The target was the bacterial heme-degrading monooxygenase HmoA: MIVTVFRSRLKDEGRADYFDLAPQMGALAQTMPGYRSHKVFTAEDGERVVIVEFDDEASQHDWSVNPLHVDAKKQGRANFYAEYSVQVCEVRRESRFKAGGS

The starting nanobody, numbered sequentially along its chain, was: QVQLVESGGGLVQAGGSLRLSCAASGRTFSEYDMGWFRQAQGKEREFVATISSRTGRTYYTNSVKGRFTISRDDATNTVYLQMNSLKPEDTAIYYCAAFRWTYDKSYNSYELKLYWGQGTQVTVSS

Backbone model:
């Protein structure tokens, strides 16, 4: 399983356009082969963390080079982000817990 | 909850036009971004076009730009896809979608929730 951790801070002037585009990229991601999950967190200081999970490296690669996603990343660099970092990680171990369930 | 029903699919010759409609029912249609996706036989479902609820801004996959136009009418809870200059490669089941970021209290996070219609067949003959 491949986990992408995207941390960012938005520019003030790009914020509205970002929130307009982000749902479209979320919808695109859900239709990509090997998609597992997409969660978005915002810290109290305004840092955003996006966690996206794909089955394998090939599926994550297909997402990363998808033309719509590439265009969105170009808009982000030009207009939305004050800063960001991307970590593409292979899961070496996983443990899950859900209270009350089997 | 949002329920979506597509209509307007059919058989058309290459170069022709079709207009797909998607009637939405349920609460707060105006809060959802809307889109059209398609699935050709033996392929994965793919993004075609979306329209923002906030701004009305539209987004298209490259293969349909200039030929397809997505629009929405919040007064009638309907989204449309005008398809012009149709090609055999456009043959697919077309699905309407409604989506928005939804807060998940369990994780204190946002997830995109995506609701699908039943699909309508579009077949473009040479």
């Amino acid at each position: 399983m491949i986990v992408t951790v995207f941390r960012s801070r938005l520019k003030d002037e790009g914020r509205a356009d970002y929130f307009d585009l982000a749902p479209q990229m979320g919808a695109l991601a859900q239709t990509m082969p090997g998609y597992r999950s997409h969660k978005v967190f915002t810290a109290e200081d305004g840092e955003r963390v996006v966690i996206v999970e794909f089955d394998d490296e090939a599926s994550q690669h297909d997402w990363s080079v998808n033309p719509l996603h590439v265009d969105a990343k170009k808009q982000g660099r030009a207009n939305f982000y004050a800063e960001y970092s991307v970590q593409v990680c292979e899961v070496r171990r996983e443990s899950r817990f859900k209270a009350g369930g089997s | 909850q949002v329920q979506l029903v597509e209509s307007g699919g059919g058989l058309v010759q290459a170069g022709g036009s079709l207009r797909l409609s998607c009637a939405a029912s349920g609460r707060t249609f105006s809060e959802y971004d809307m889109g059209w996706f398609r699935q050709a036989q033996g392929k994965e479902r793919e993004f075609v076009a979306t329209i923002s609820s906030r701004t009305g801004r539209t987004y298209y996959t490259n293969s349909v730009k200039g030929r397809f136009t997505i629009s929405r009418d919040d007064a009638t809870n309907t989204v449309y896809l005008q398809m012009n200059s149709l090609k055999p490669e456009d043959t697919a089941i077309y699905y309407c979608a409604a989506f928005r970021w939804t807060y998940d209290k369990s994780y204190n996070s946002y997830e995109l929730k995506l609701y699908w219609g039943q699909g309508t067949q579009v077949t473009v003959s040479s």

Every structure and binding effect described here was predicted by computation, not measured.

In round 1, Y59R+E111D probably impaired binding relative to the starting design, the first parent. In CDR2, Y59 had hydrogen-bonded to target D20; arginine bonded to target Q24 instead, while the nanobody's D33 lost its own bond to Q24. In CDR3, D111 kept the salt bridge to target K39, so the rearrangement around Q24 seemed the likelier cost.

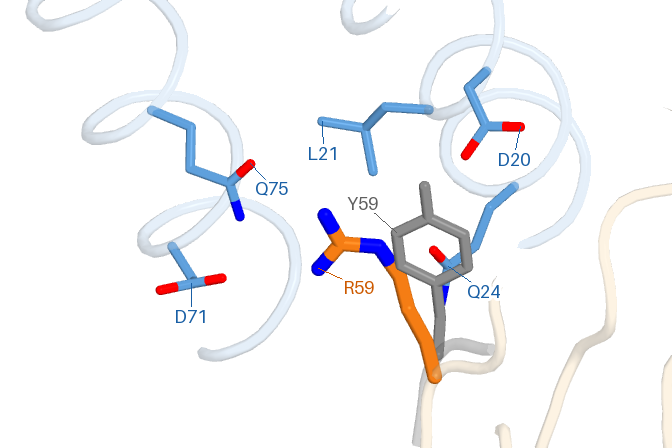
Y59R near target D20, L21 and Q24, with the old side chain gray, the new one orange and target residues blue. Throughout, dashed lines are the polar contacts of just the one model drawn; the discussion ignores those that don't recur across predictions.

In round 2, T50V+Y107W+Y110K was likely very detrimental to binding. Valine lacked the hydroxyl through which T50 had bonded to target Q24, and the D33 bond went too. W107 only grazed target K39. K110 kept the backbone hydrogen bond to target V40 but brought positive charge toward target K39 and R48, a possible further penalty.

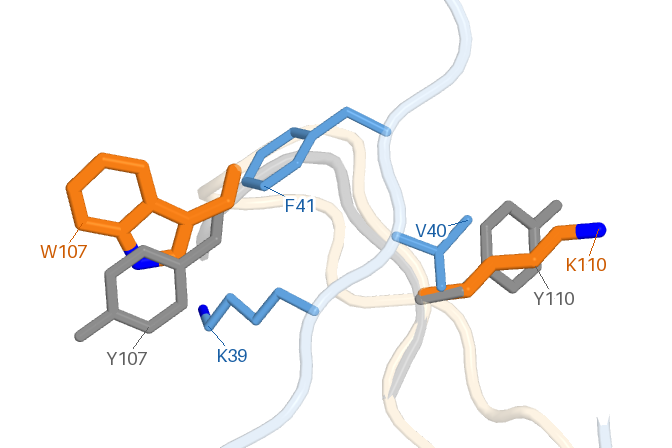
Y110K and Y107W beside target K39, V40 and F41.

In round 3, the S52H+R57H+W101F variant was predicted to perform worse than the parent. H52 touched target D20 without serine's hydrogen bond, and H57 replaced salt bridges to target D17 and D20 with one hydrogen bond. F101 preserved tryptophan's contacts, which pointed toward poorer pairing with the acidic patch as the cause.

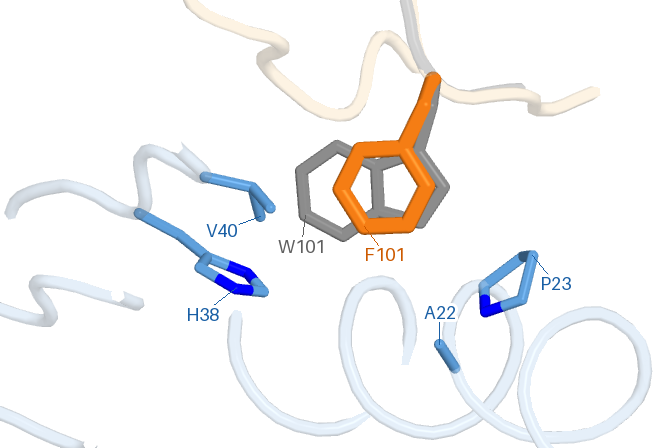
W101F among target A22, P23, H38 and V40.

In round 4, Y107I+L114P probably impaired binding severely, and the complex could not be modelled reliably. Y107 had rested against target K39, and L114 against target A27 and Q30. Proline restricts the backbone and may have distorted the end of CDR3, but neither substitution was tested alone.

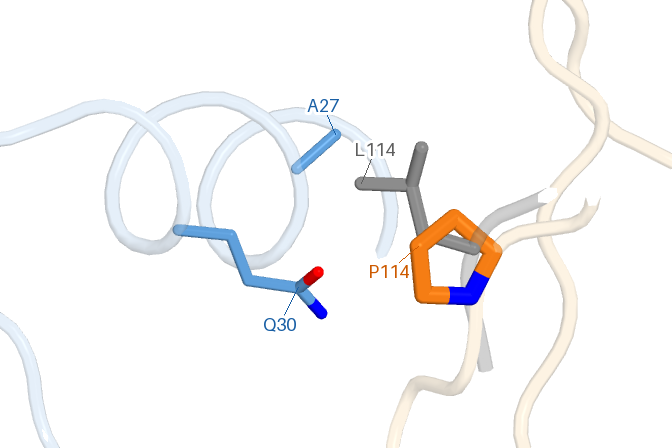
L114P beside target A27 and Q30.

In round 5, W101I+Y110E was likely beneficial for binding, and it became the parent. Isoleucine kept the contact with target P23 but gave up H38 and V40. E110 retained the backbone bond to target V40 and added a salt bridge to target R48, while the nanobody's N108 gained hydrogen bonds to the backbone of target T42. Better pairing with this strand region plausibly outweighed the lost packing.

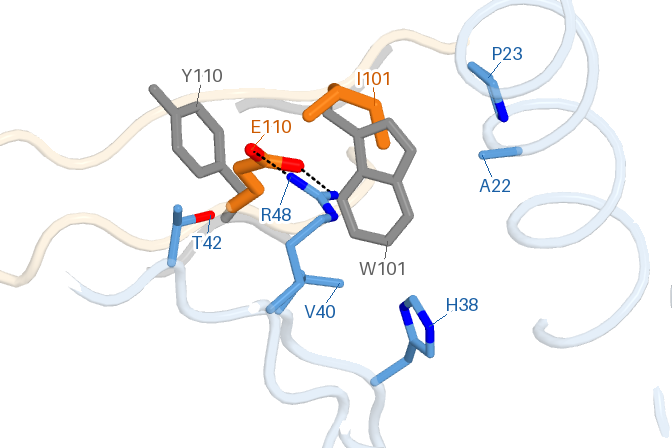
Y110E and W101I with target P23, H38, V40, T42 and R48.

In round 6, the S52N+N108S+E110Q variant performed worse than the new parent in the prediction. Neutral Q110 lost the salt bridge to target R48, and S108 kept only one of the bonds to target T42. N52 bonded to the backbone of target D20, while the neighboring T55 lost hold of that residue. Either region could have been responsible.

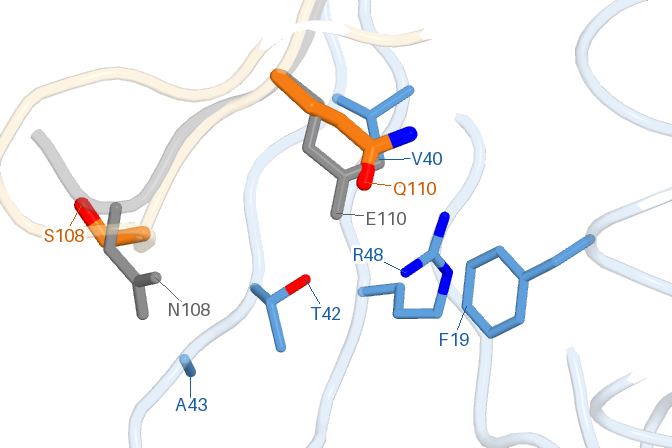
E110Q and N108S near target V40, T42 and R48.

In round 7, Y107L+E110Q+E111L probably weakened binding. Positions 107 and 111 made only marginal contact before and after. Q110 reduced the salt bridge with target R48 to a hydrogen bond, and the nanobody's L112 lost its backbone bond to target Q30. Removing two negative charges near a basic surface was a reasonable explanation.

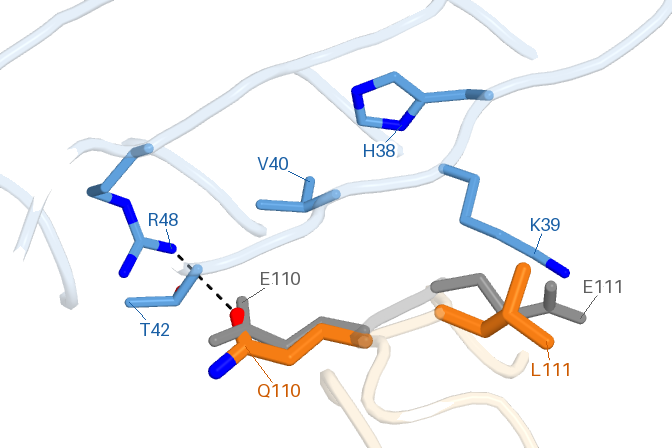
E110Q and E111L near target H38, K39, V40 and R48.

In round 8, S52F+S109Y was expected to be highly detrimental to binding. Y109 touched the same target residues as serine, K39 and F41. F52 put a nonpolar ring against target D20 in place of a hydrogen bond, and the nanobody also lost R57's salt bridge to D20 and D33's bond to target Q24. The ring may have crowded this polar cluster.

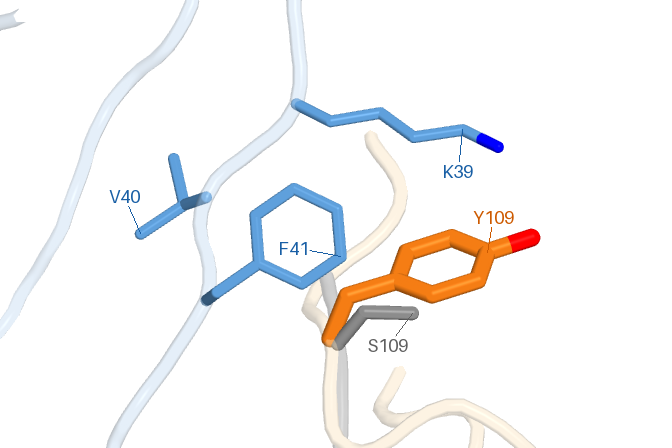
S109Y beside target K39, V40 and F41.

In round 9, the F99W+S109Y variant was predicted to perform far worse than the parent. In CDR3, W99 kept phenylalanine's contacts with target P23, Q24 and A27 and added a hydrogen bond to the P23 backbone. However, D33 lost target Q24 and N108 lost its bonds to target T42, suggesting that the larger rings displaced their neighbors. S109Y had now appeared in two large setbacks, though never alone.

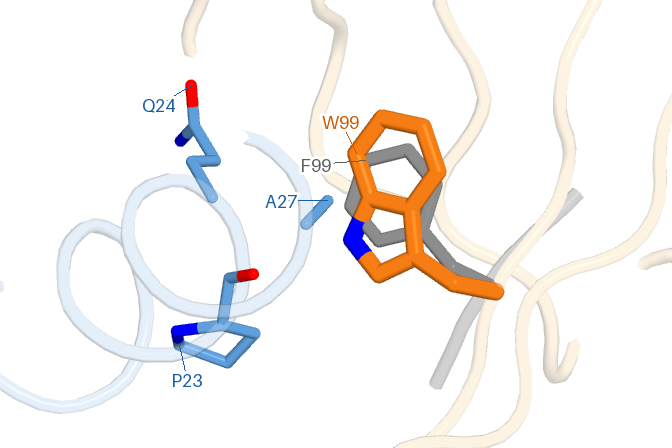
F99W against target P23, Q24 and A27.

In round 10, Y59W+S109G probably made little difference to binding, and the parent stayed. W59 still covered target L21 and Q24 but lost the hydrogen bond to target D20, which gained a salt bridge from the nanobody's R54. G109 gave up most of serine's contact with the target strand. Both positions seemed to tolerate these changes, unless opposing effects cancelled.

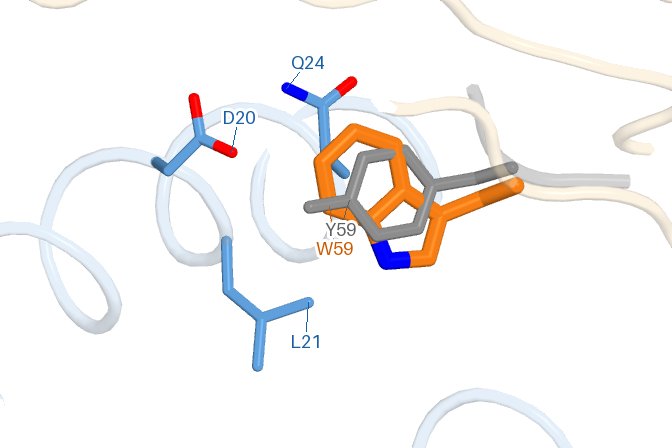
Y59W beside target D20, L21 and Q24.

In round 11, T55S+I101Y+Y107D was likely beneficial for binding and was carried forward as the parent. S55 kept the hydrogen bond to target D20. Where isoleucine had reached only target P23, Y101 also contacted A22, H38 and V40 and hydrogen-bonded to H38. D107 replaced a marginal contact with a salt bridge to target K39. These gains apparently outweighed the loss of N108's bonds to target T42, although the credit could not be divided.

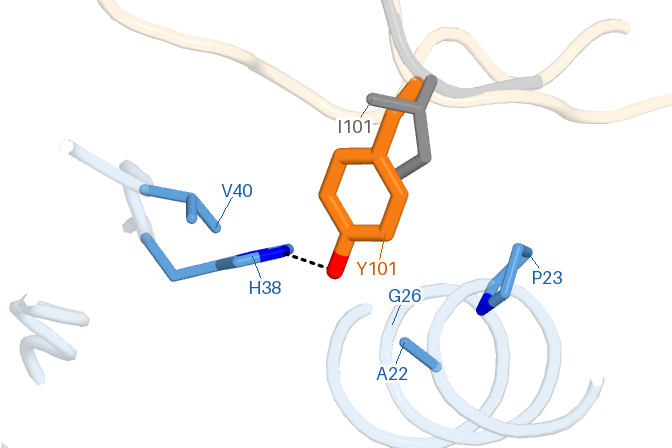
I101Y among target A22, P23, H38 and V40.

In round 12, the I51T+F99T variant was modelled as performing far worse than this parent. Position 51 hardly met the target either way, whereas T99 lost phenylalanine's contact with target Q24. The bonds from D33 to target Q24 and from Y59 to target D20 also disappeared. Together with round 9, this suggested that phenylalanine was a close fit for the helix surface.

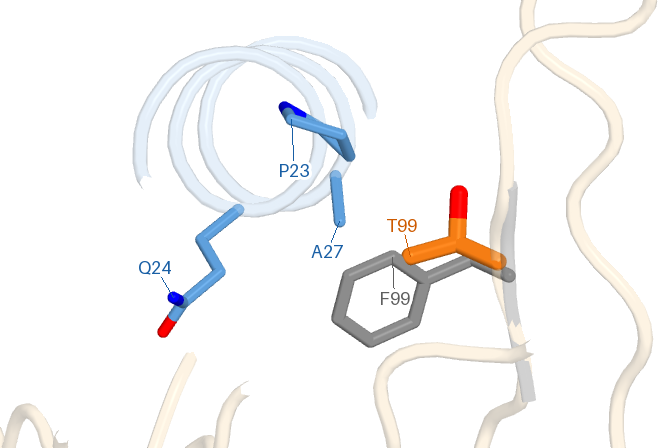
F99T against target P23, Q24 and A27.

In round 13, S52Y+Y59R+N108A probably impaired binding. A108, like the asparagine, scarcely reached the target. Y52 and R59 both gave up hydrogen bonds to target D20 and bonded to target Q24, which lost its usual partners, D33 and T50. Even a new salt bridge from R59 to target D71 apparently did not compensate.

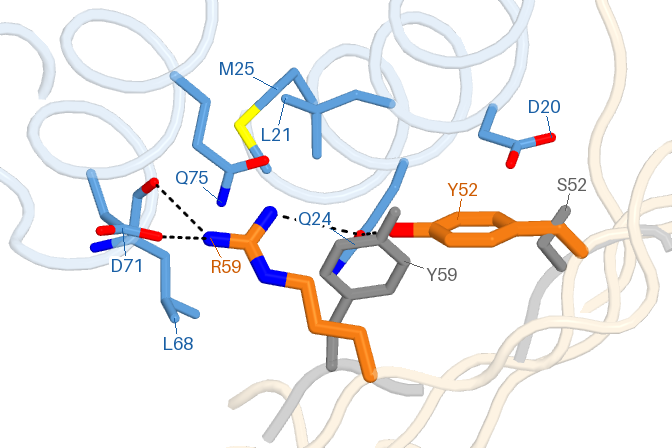
Y59R and S52Y near target D20, L21, Q24 and D71.

In round 14, T50Y+I51S+Y101M was likely very detrimental to binding, and no dependable placement on the target emerged. The substitutions removed the threonine that bonded to target Q24 and the tyrosine that bonded to target H38, and made the probably inward-facing position 51 polar. There were no reliable new contacts from which to identify the cause.

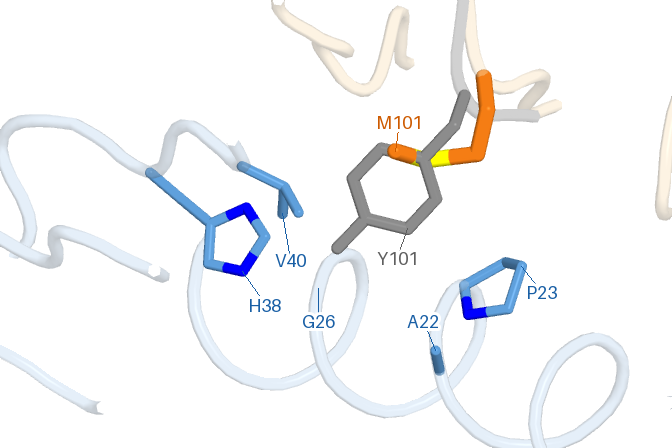
Y101M near target A22, P23, H38 and V40.

In round 15, the L112V+L114K variant was predicted to perform much worse than the parent. The shorter V112 kept target G26 and the backbone bond to Q30 but lost P23 and A27. K114 left target A27 to hydrogen-bond with Q30. Framework residues F37 and E44 lost contact with target A27 and P33, respectively. The leucines had probably provided a nonpolar cover for the helix that one added polar bond could not replace.

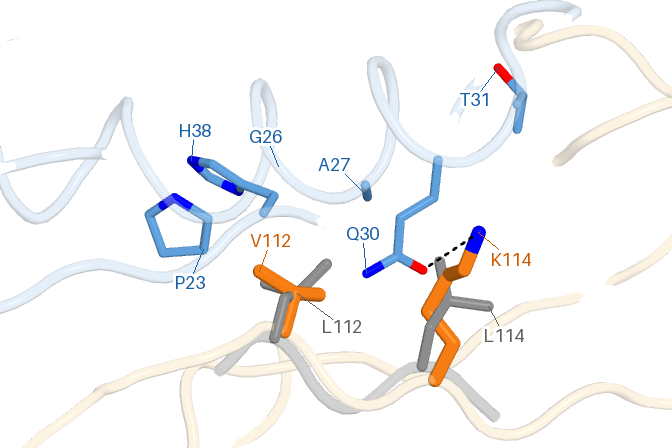
L112V and L114K along target P23, G26, A27 and Q30.

In round 16, I51L+S52L probably impaired binding greatly. L51 made no lasting target contact, and L52 leaned on target D20 without being able to hydrogen-bond to it. Y59 lost its bond to D20, and D33 its bond to target Q24. As with the other replacements of S52, extra bulk may have disturbed the polar network.

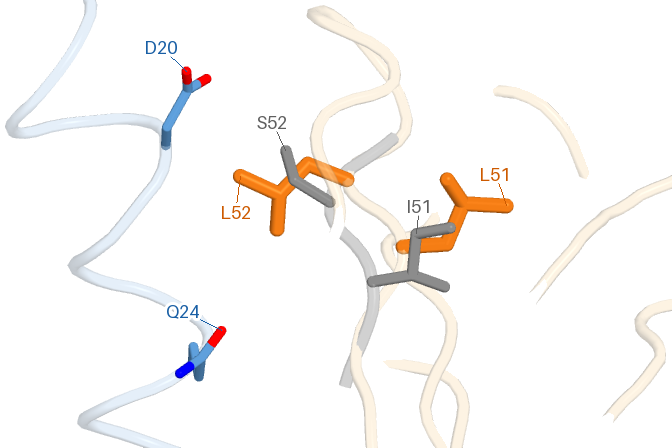
S52L and I51L near target D20 and Q24.

The best design overall was the round 11 variant, T55S+W101Y+Y107D+Y110E relative to the start. It was predicted to bind far better than the starting nanobody, with a confidently modelled interface: QVQLVESGGGLVQAGGSLRLSCAASGRTFSEYDMGWFRQAQGKEREFVATISSRSGRTYYTNSVKGRFTISRDDATNTVYLQMNSLKPEDTAIYYCAAFRYTYDKSDNSEELKLYWGQGTQVTVSS

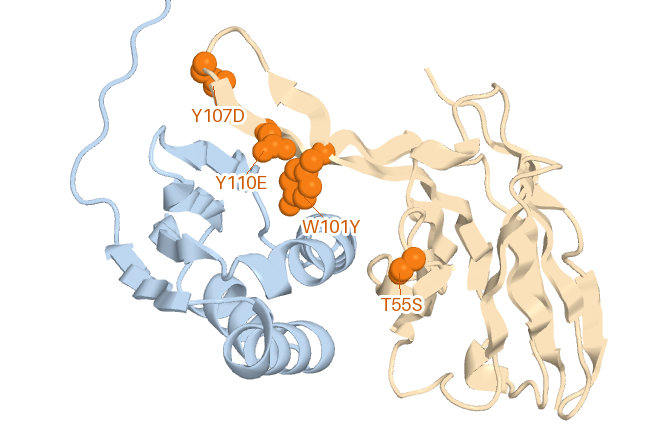
The final complex, with the target pale blue, the nanobody pale orange and side chains that differ from the start as orange spheres.

Along the target's helix, the predictions favored a compact polar network. Nanobody S52, S55 and Y59 hydrogen-bonded to target D20, R57 paired with target D17 and D20, and D33 and T50 held target Q24. Every variant seen to lose the D33 bond fared worse. Target P23, G26 and A27 suited well-fitted nonpolar side chains, supplied by F99, L112 and L114, while framework F37, F47 and W116 extended the cover over target A27, L28 and T31.

Toward the target's strands, the predictions favored tyrosine at 101, bridging target P23, H38 and V40, and acidic residues at 107, 110 and 111. D107 and E111 paired with target K39. Position 110 kept its backbone bond to target V40 with each side chain tried, although the E110 salt bridge to target R48 was absent from the final model.

The predictions argued against larger residues at 52, replacing T50 or F99, arginine at 59, tyrosine at 109, removing CDR3's negative charges, and disturbing the two leucines. Because substitutions always came in groups, each of these preferences remained an inference.